# Mutating a minibinder against YhcF

The target was YhcF, a GntR-family DNA-binding transcriptional regulator from Micrococcales.

Target sequence, possibly a single domain: MVAIDLGGAAPPSEQIYQQLRGLILSGRIAAGERLPTVRQLARDLGVAPGTVARAYKQLELESYVQTRARGGTTVLTSPQSLPAEVLKAARALHDAAVRHGTSLDDSIATLTGIWDSDGGANDATSSN

Starting binder: PSPKAREVARELAEDLSFFEPESREELARYLDEVIREYFDETGDSSPEVREIAERMKRLMLELYPELAGAEDDEELERLMERIAEEVARQ

A model of the two together, with the target as the first chain:
């Protein structure tokens, strides 16, 4: 169910955190859905339970999930997924990148560049 | 009471919220992992913090029946505060 890949250079707890956050933001894990237990995910990934617990703690600190000592960790029902229009645009970018062989790294760099250069106000700049 | 002991106690209490041990031995292994990961990730080499963490672990293992019997987060938090105060007293 949860697809996590620990092949990157960042510490494992950071990789788990970022990938779960992405799954929540993209709607692949829905609000109200329960995450795997720390025991289960640690076993599946071949890491120590403490590594997984640290990632879950960060998700809770940032209000993506809530944890009950005896009830597990659940994605919060508040709006955690991105607006539909933003998700649609993100999927279109992904589809175009796959069609043209653009890597994830290049796609992220391009989006970051657009965001930084436009400052989120491209129309305002054009008007002046 | 020591601010460091309280900080370590809070971290360990939060870790128990995510993982319910099925025995005193499983709790011991889990706490060893959490403590090891804390020091590995922070790069902290302070003997004071390590001593506090080990004392916290020893008390949590001693009080395992009470920790295992905690019914909700408030009860668990109160137990962990008692443990932190005991460590700070030493």

Every structure and outcome here was computed, so the effects are plausible predictions that no measurement has confirmed.

## Round 1: Phe19Tyr, Ala68Leu, Glu71Lys

We begin with Phe19Tyr, Ala68Leu and Glu71Lys, which together scored below the starting design. The binder's Phe19 had rested against target Val38 and Arg39, while the other two positions only grazed target Arg70. The variant could not be placed reliably, leaving the cause unclear.

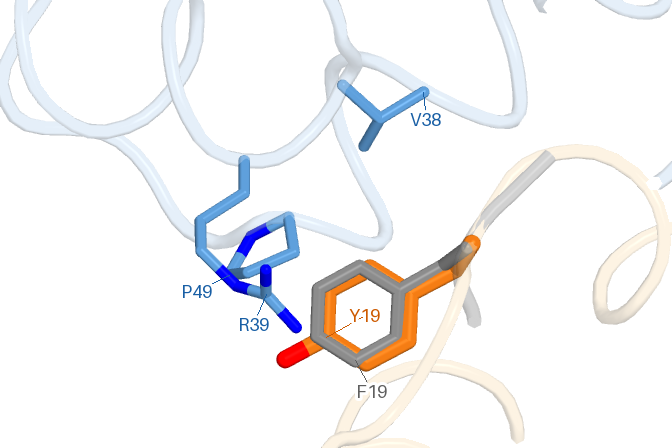
Phe19Tyr beside target Val38, Arg39 and Pro49, with the old side chain gray, the new one orange and target residues blue. Dashes in these pictures mark polar contacts in a single prediction; the text follows the consensus of the predictions, so the two can differ.

## Round 2: Asp15Tyr

The single mutation Asp15Tyr ranked far higher than the start. In the binder's first helix, aspartate had formed a salt bridge with target Lys57. Tyrosine instead lay against Ala53, Arg54 and Lys57, probably because a broad ring suits alanine and the carbon stems of those long basic side chains. Binder Tyr30 also gained contact with target Gly50, and binder Glu37 a hydrogen bond to target Thr51. This became the best design so far.

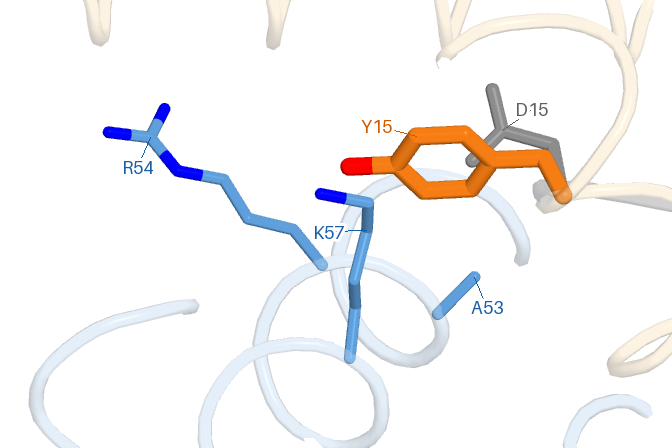
Asp15Tyr with target Ala53, Arg54 and Lys57.

## Round 3: Glu20Tyr, Glu37Asp, Asp73Tyr

Adding Glu20Tyr, Glu37Asp and Asp73Tyr to that design greatly reduced predicted binding. Binder Glu20 and Glu37 had paired with target Arg70 and Arg54, respectively, and binder Asp73 had hydrogen-bonded to the backbone of target Ala69. No dependable complex emerged, so disrupted charge pairing was only a possible explanation.

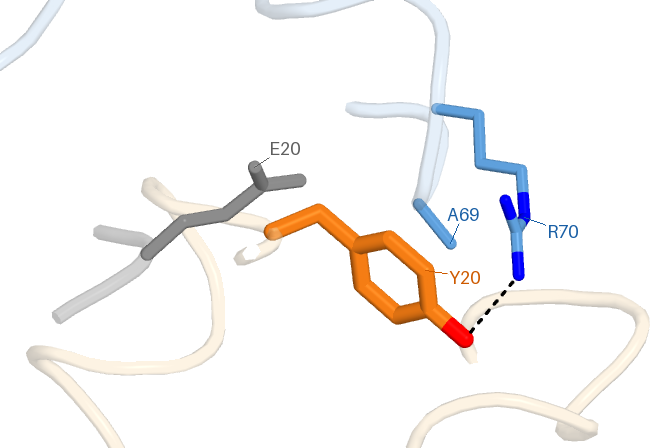
Glu20Tyr near target Ala69 and Arg70.

## Round 4: Tyr15Trp, Phe19Glu, Glu37Gln

Next came Tyr15Trp, Phe19Glu and Glu37Gln, far inferior by the score. They enlarged the ring at position 15, put a charge where binder Phe19 had touched target Val38, Arg39 and Pro49, and neutralized a partner of target Arg54. Any of these might have mattered, and the variant's placement was too uncertain to say which.

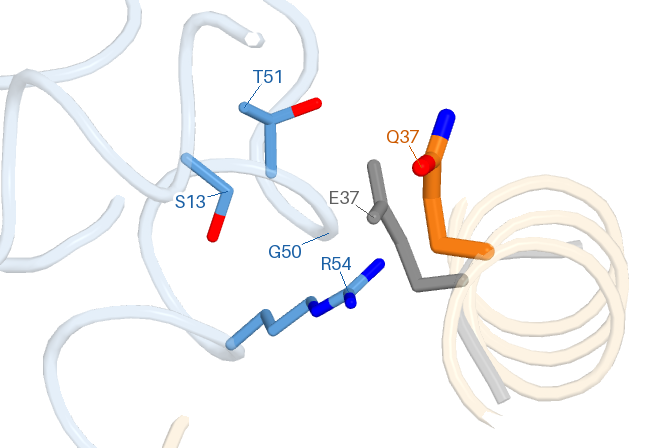
Glu37Gln, overlaid on the earlier design's pose, with target Ser13, Gly50, Thr51 and Arg54.

## Round 5: Glu11Ile, Glu26Pro, Glu71Tyr

The predicted effect of Glu11Ile, Glu26Pro and Glu71Tyr was strongly negative. Binder Glu11 and Glu26 had made salt bridges to target Lys57 and Arg39, which their replacements cannot do. Proline, lacking a backbone amide hydrogen, may also have disturbed the second helix, although there was no trustworthy complex to inspect.

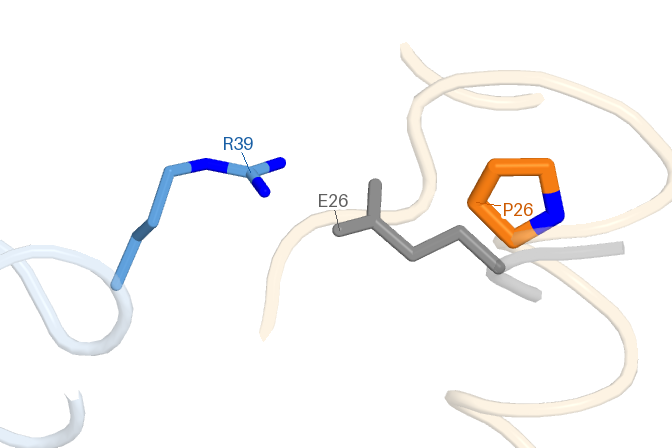
Glu26Pro, superimposed on the earlier design's pose, with target Arg39.

## Round 6: Ser17Val, Glu37Ile, Glu71Lys

With Ser17Val, Glu37Ile and Glu71Lys, predicted binding improved. Valine settled against the target's strand at Thr67 and Arg68, which serine had only brushed. In the second helix, isoleucine gave up glutamate's polar bonds to target Thr51 and Arg54 and sat against Gly50 and Arg54. Binder Lys71 stayed peripheral, and binder Glu33 lost contact with target Ala48.

Nonpolar packing plausibly explained the gain, though no mutation could be credited alone. All three joined Tyr15 in the best design so far.

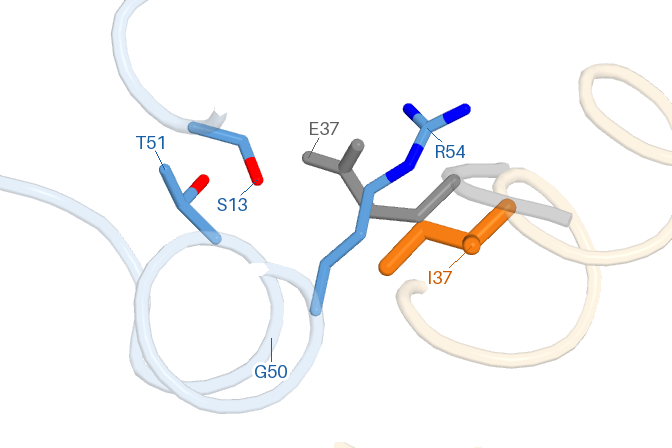
Glu37Ile among target Ser13, Gly50, Thr51 and Arg54.

## Round 7: Tyr30Ile, Glu41Trp, Asp72Leu

Tyr30Ile, Glu41Trp and Asp72Leu scored far below that updated design. From the binder's second helix, Tyr30 had covered target Pro49, Gly50 and Ala53, and Glu41 had paired with target Arg54. Losing the ring's reach or the acid's charge may have hurt, but the variant found no convincing position on the target.

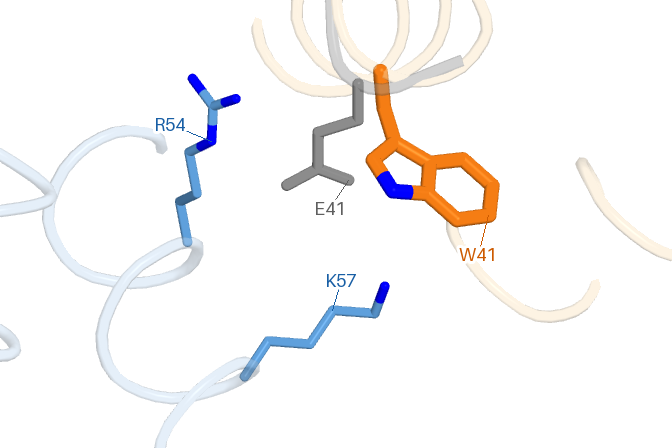
Glu41Trp, laid onto the earlier design's pose, with target Arg54 and Lys57.

## Round 8: Leu67Asp, Ala70Tyr, Asp73Tyr

The combination of Leu67Asp, Ala70Tyr and Asp73Tyr ranked far lower than the best design so far. Binder positions 67 and 70 lost their backbone hydrogen bonds to target Arg70. Tyrosine at 73 merely skimmed target Ala69, where aspartate had bonded to the backbone while pairing with Arg68. Binder Glu20 also lost its salt bridge to Arg70, suggesting that the fit around this whole target loop had suffered.

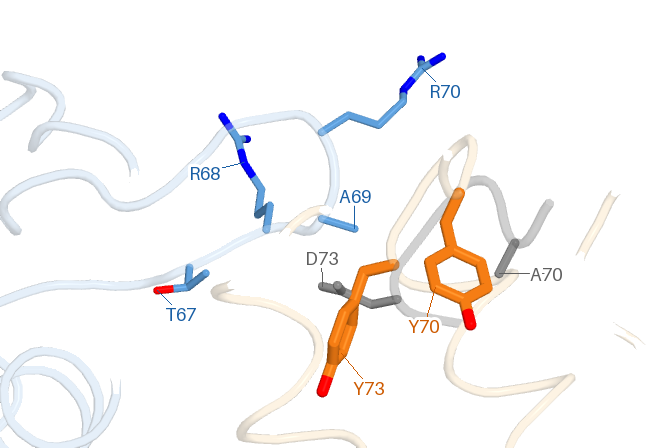
Asp73Tyr and Ala70Tyr with target Thr67, Arg68, Ala69 and Arg70.

## Round 9: Asp40Glu

Asp40Glu left predicted binding essentially unchanged and was not kept. Either acid reached target Arg54 from the second helix, so length seemed unimportant here. Binder Asp73 lost its salt bridge to target Arg68 without evident cost.

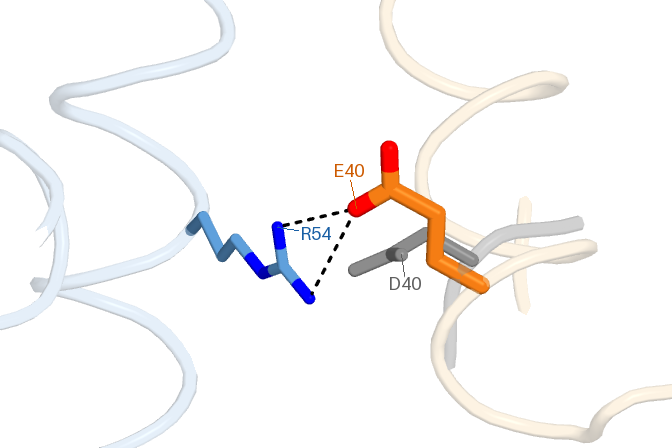
Asp40Glu beside target Arg54.

## Round 10: Glu20Ala

On its own, Glu20Ala had a strongly negative predicted effect. This binder loop residue retained its backbone hydrogen bond to target Arg39, but lost both its packing and its salt bridge with target Arg70. We can infer that the side chain mattered, since alanine offers arginine neither the reach nor the opposite charge.

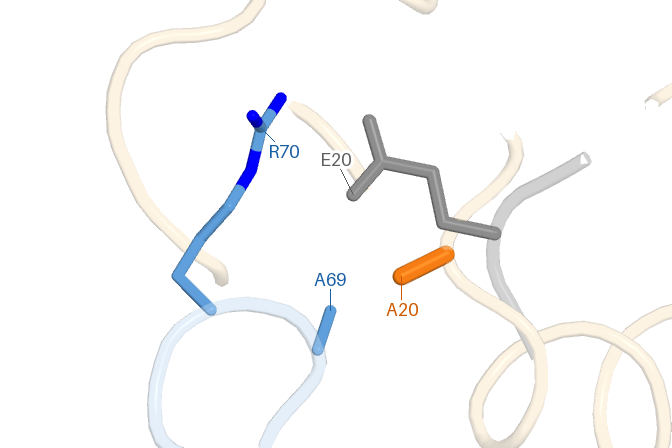
Glu20Ala with target Ala69 and Arg70.

## Round 11: Glu11Phe, Phe18Leu, Phe39Arg

Predicted binding was sharply reduced by Glu11Phe, Phe18Leu and Phe39Arg. Position 11 lost its salt bridge to target Lys57, whereas leucine at 18 preserved contact with target Tyr56, Lys57 and Thr67. Binder position 39 had no lasting target contact before or after, though a charge there might have unsettled the fold. Binder Tyr15, Phe19 and Tyr30 each lost some packing, with Phe19 gaining other neighbors.

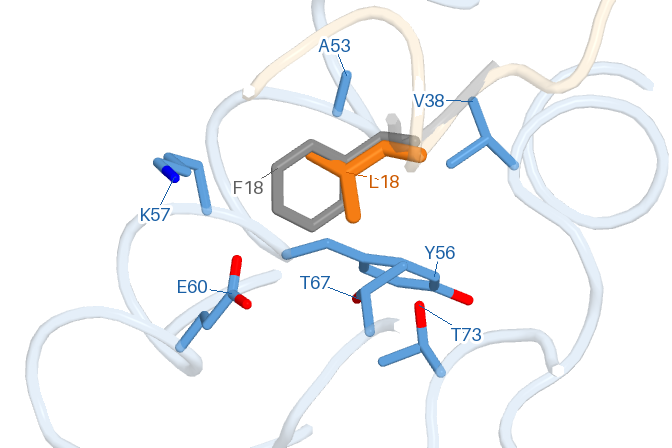
Phe18Leu with target Val38, Ala53, Tyr56, Lys57, Glu60, Thr67 and Thr73.

## Round 12: Phe18His, Phe19Ile, Asp72Trp

Phe18His, Phe19Ile and Asp72Trp proved far inferior by the score. The binder's adjacent phenylalanines had spanned a target patch including Val38, Pro49, Tyr56 and Thr67, while position 72 had hardly reached the target. Polar histidine or branched isoleucine may have fitted poorly, but the new contacts could not be established.

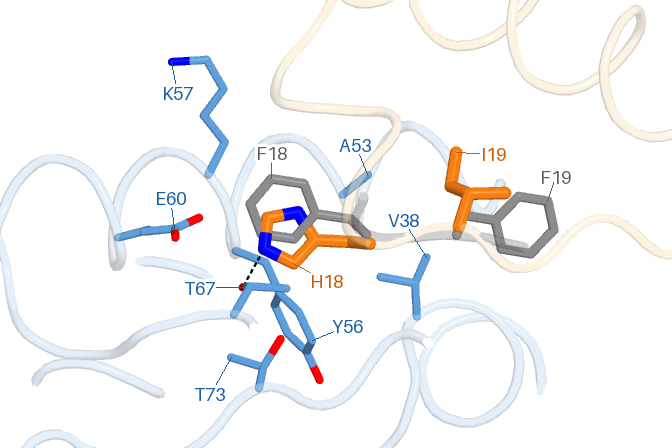
Phe18His and Phe19Ile near target residues including Val38, Tyr56, Lys57 and Thr67.

## Round 13: Phe18Asp

Phe18Asp alone scored far below the best design so far. The ring had nestled against target Tyr56, Lys57 and Thr67, and with aspartate the binder had no reliable placement. A short, charged group probably could not fill that space or repay the cost of shedding its water, even near a lysine.

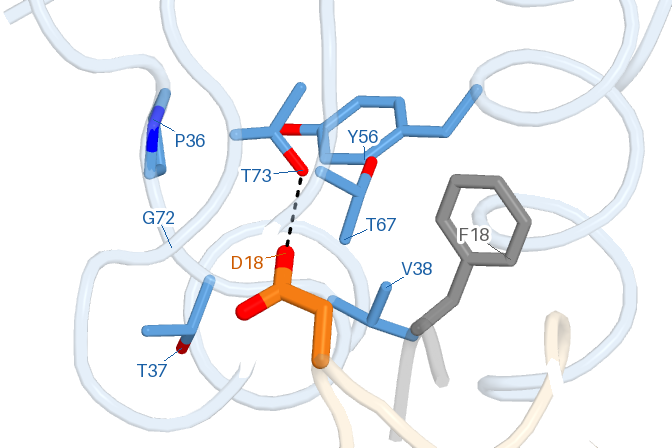
Phe18Asp with target Pro36, Thr37, Val38, Tyr56, Thr67, Gly72 and Thr73.

## Round 14: Gln90Glu

The predicted effect of Gln90Glu was about neutral. At the binder's C-terminus, neither residue made lasting contact with the target, and the mutation was left behind.

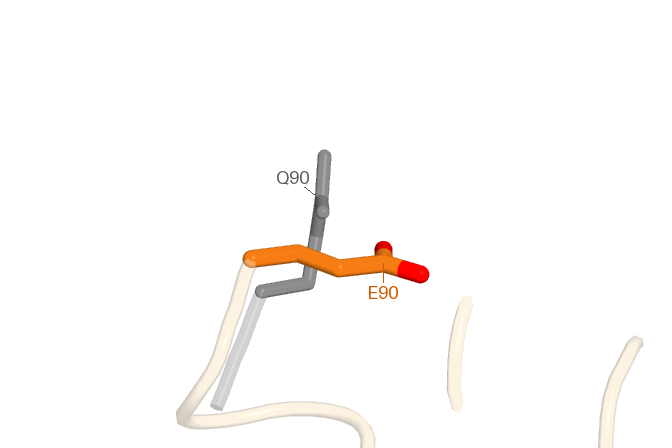
Gln90Glu, with no target residue close enough to draw.

## Round 15: Tyr15Glu

With Tyr15Glu, the design ranked far lower. Glutamate formed a salt bridge to target Lys57 but surrendered the ring's packing across Ala53, Arg54 and Lys57. Binder Glu14 also stopped leaning on Lys57, and binder Asp40 lost its pairing with Arg54. Both acids had now trailed tyrosine here, suggesting that covering this surface mattered more than matching its charge.

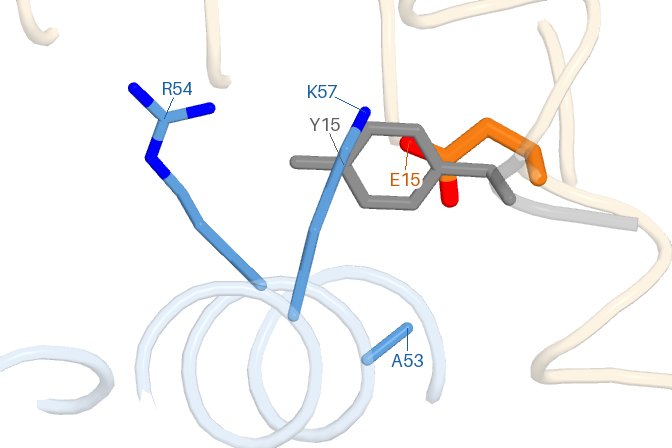
Tyr15Glu beside target Ala53, Arg54 and Lys57.

## Round 16: Phe18Leu

Tried by itself, Phe18Leu scored about level with the best design so far and was not adopted. Leucine maintained contact with target Tyr56, Lys57 and Thr67 and added Ala53, so an aromatic ring appeared dispensable. The drop in round 11 therefore likely came from the other mutations or from the combination.

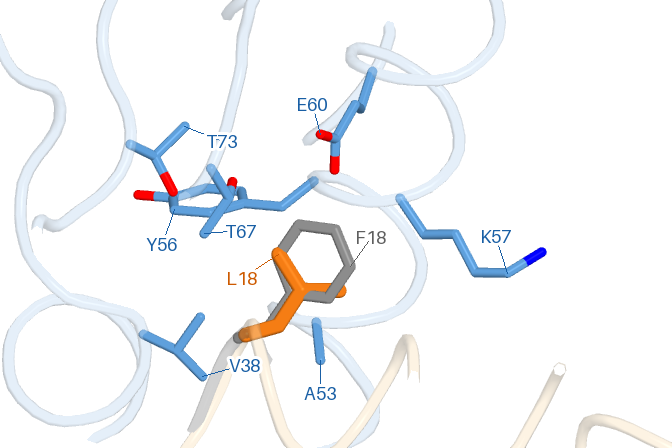
Phe18Leu among target residues including Ala53, Tyr56, Lys57 and Thr67.

## Round 17: Tyr15Glu, Ile37Phe, Glu41Leu

Together, Tyr15Glu, Ile37Phe and Glu41Leu greatly reduced predicted binding. Phenylalanine at 37 added contact with target Thr51, but leucine at 41 lost touch with target Arg54, and glutamate at 15 engaged only target Lys57. Since Tyr15Glu alone had caused a large drop, its companions could not be judged.

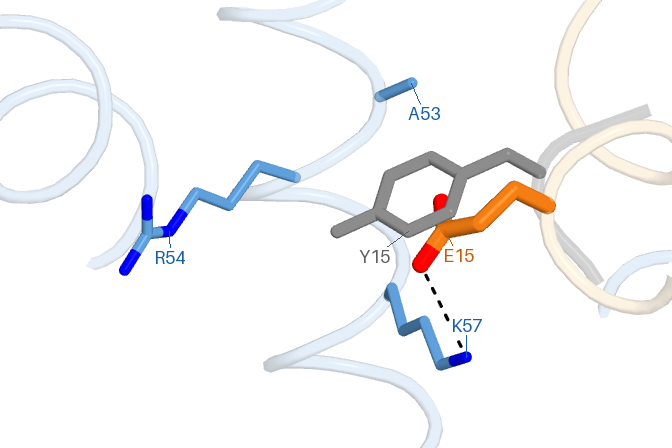
Tyr15Glu with target Ala53, Arg54 and Lys57.

## Round 18: Glu14Gln, Phe18Tyr, Lys71Asp

After Glu14Gln, Phe18Tyr and Lys71Asp, predicted binding was roughly unchanged. Glutamine still rested on target Lys57, without the salt bridge. Tyrosine kept phenylalanine's contacts, reached target Ala53 and hydrogen-bonded to target Glu60, while position 71 remained marginal. Gains and losses may have canceled or each been small. None was carried forward.

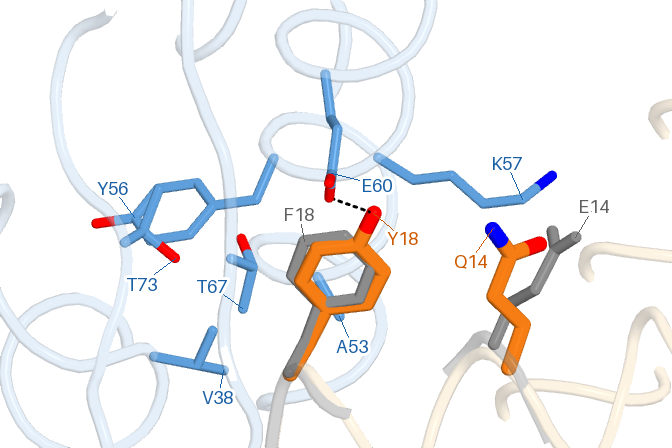
Phe18Tyr and Glu14Gln near target residues including Ala53, Tyr56, Lys57, Glu60 and Thr67.

## The final design and what the predictions favor

The best design overall came from round 6. It carried Asp15Tyr, Ser17Val, Glu37Ile and Glu71Lys, ranked far above the start, and had a confidently predicted interface.

Final binder: PSPKAREVARELAEYLVFFEPESREELARYLDEVIRIYFDETGDSSPEVREIAERMKRLMLELYPELAGAKDDEELERLMERIAEEVARQ

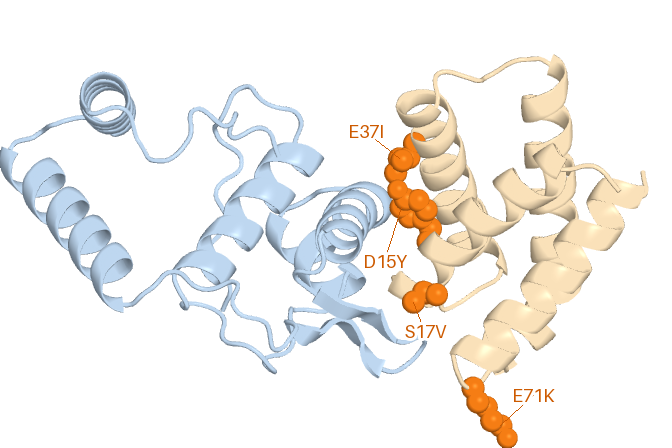
The final complex, with the target pale blue, the binder pale orange and side chains that differ from the start as orange spheres.

So what does this target want? The predictions favor nonpolar packing along its helix from Pro49 to Lys57 and the neighboring surface. The clearest preference was for tyrosine over an acid at binder position 15. Position 18 suited a bulky, largely nonpolar side chain: phenylalanine, leucine or, in combination, tyrosine. Binder Val17, Phe19, Tyr30 and Ile37 extended this packing, although none was tested alone.

Around that center, the predictions favor acids facing the target's basic residues, with the best evidence for binder Glu20 against Arg70. Binder Glu11 and Glu14 met target Lys57, Glu22 and Glu26 met target Arg39, and Asp40 and Glu41 met target Arg54. Binder Leu67, Ala70 and Asp73 supplied hydrogen bonds to the target's Ala69–Arg70 loop.

The changes to avoid are acids at positions 15 and 18 and trimming Glu20 to alanine. More tentatively, the predictions favor keeping the rings at 19 and 30 and leaving the binder's contacts with that target loop undisturbed.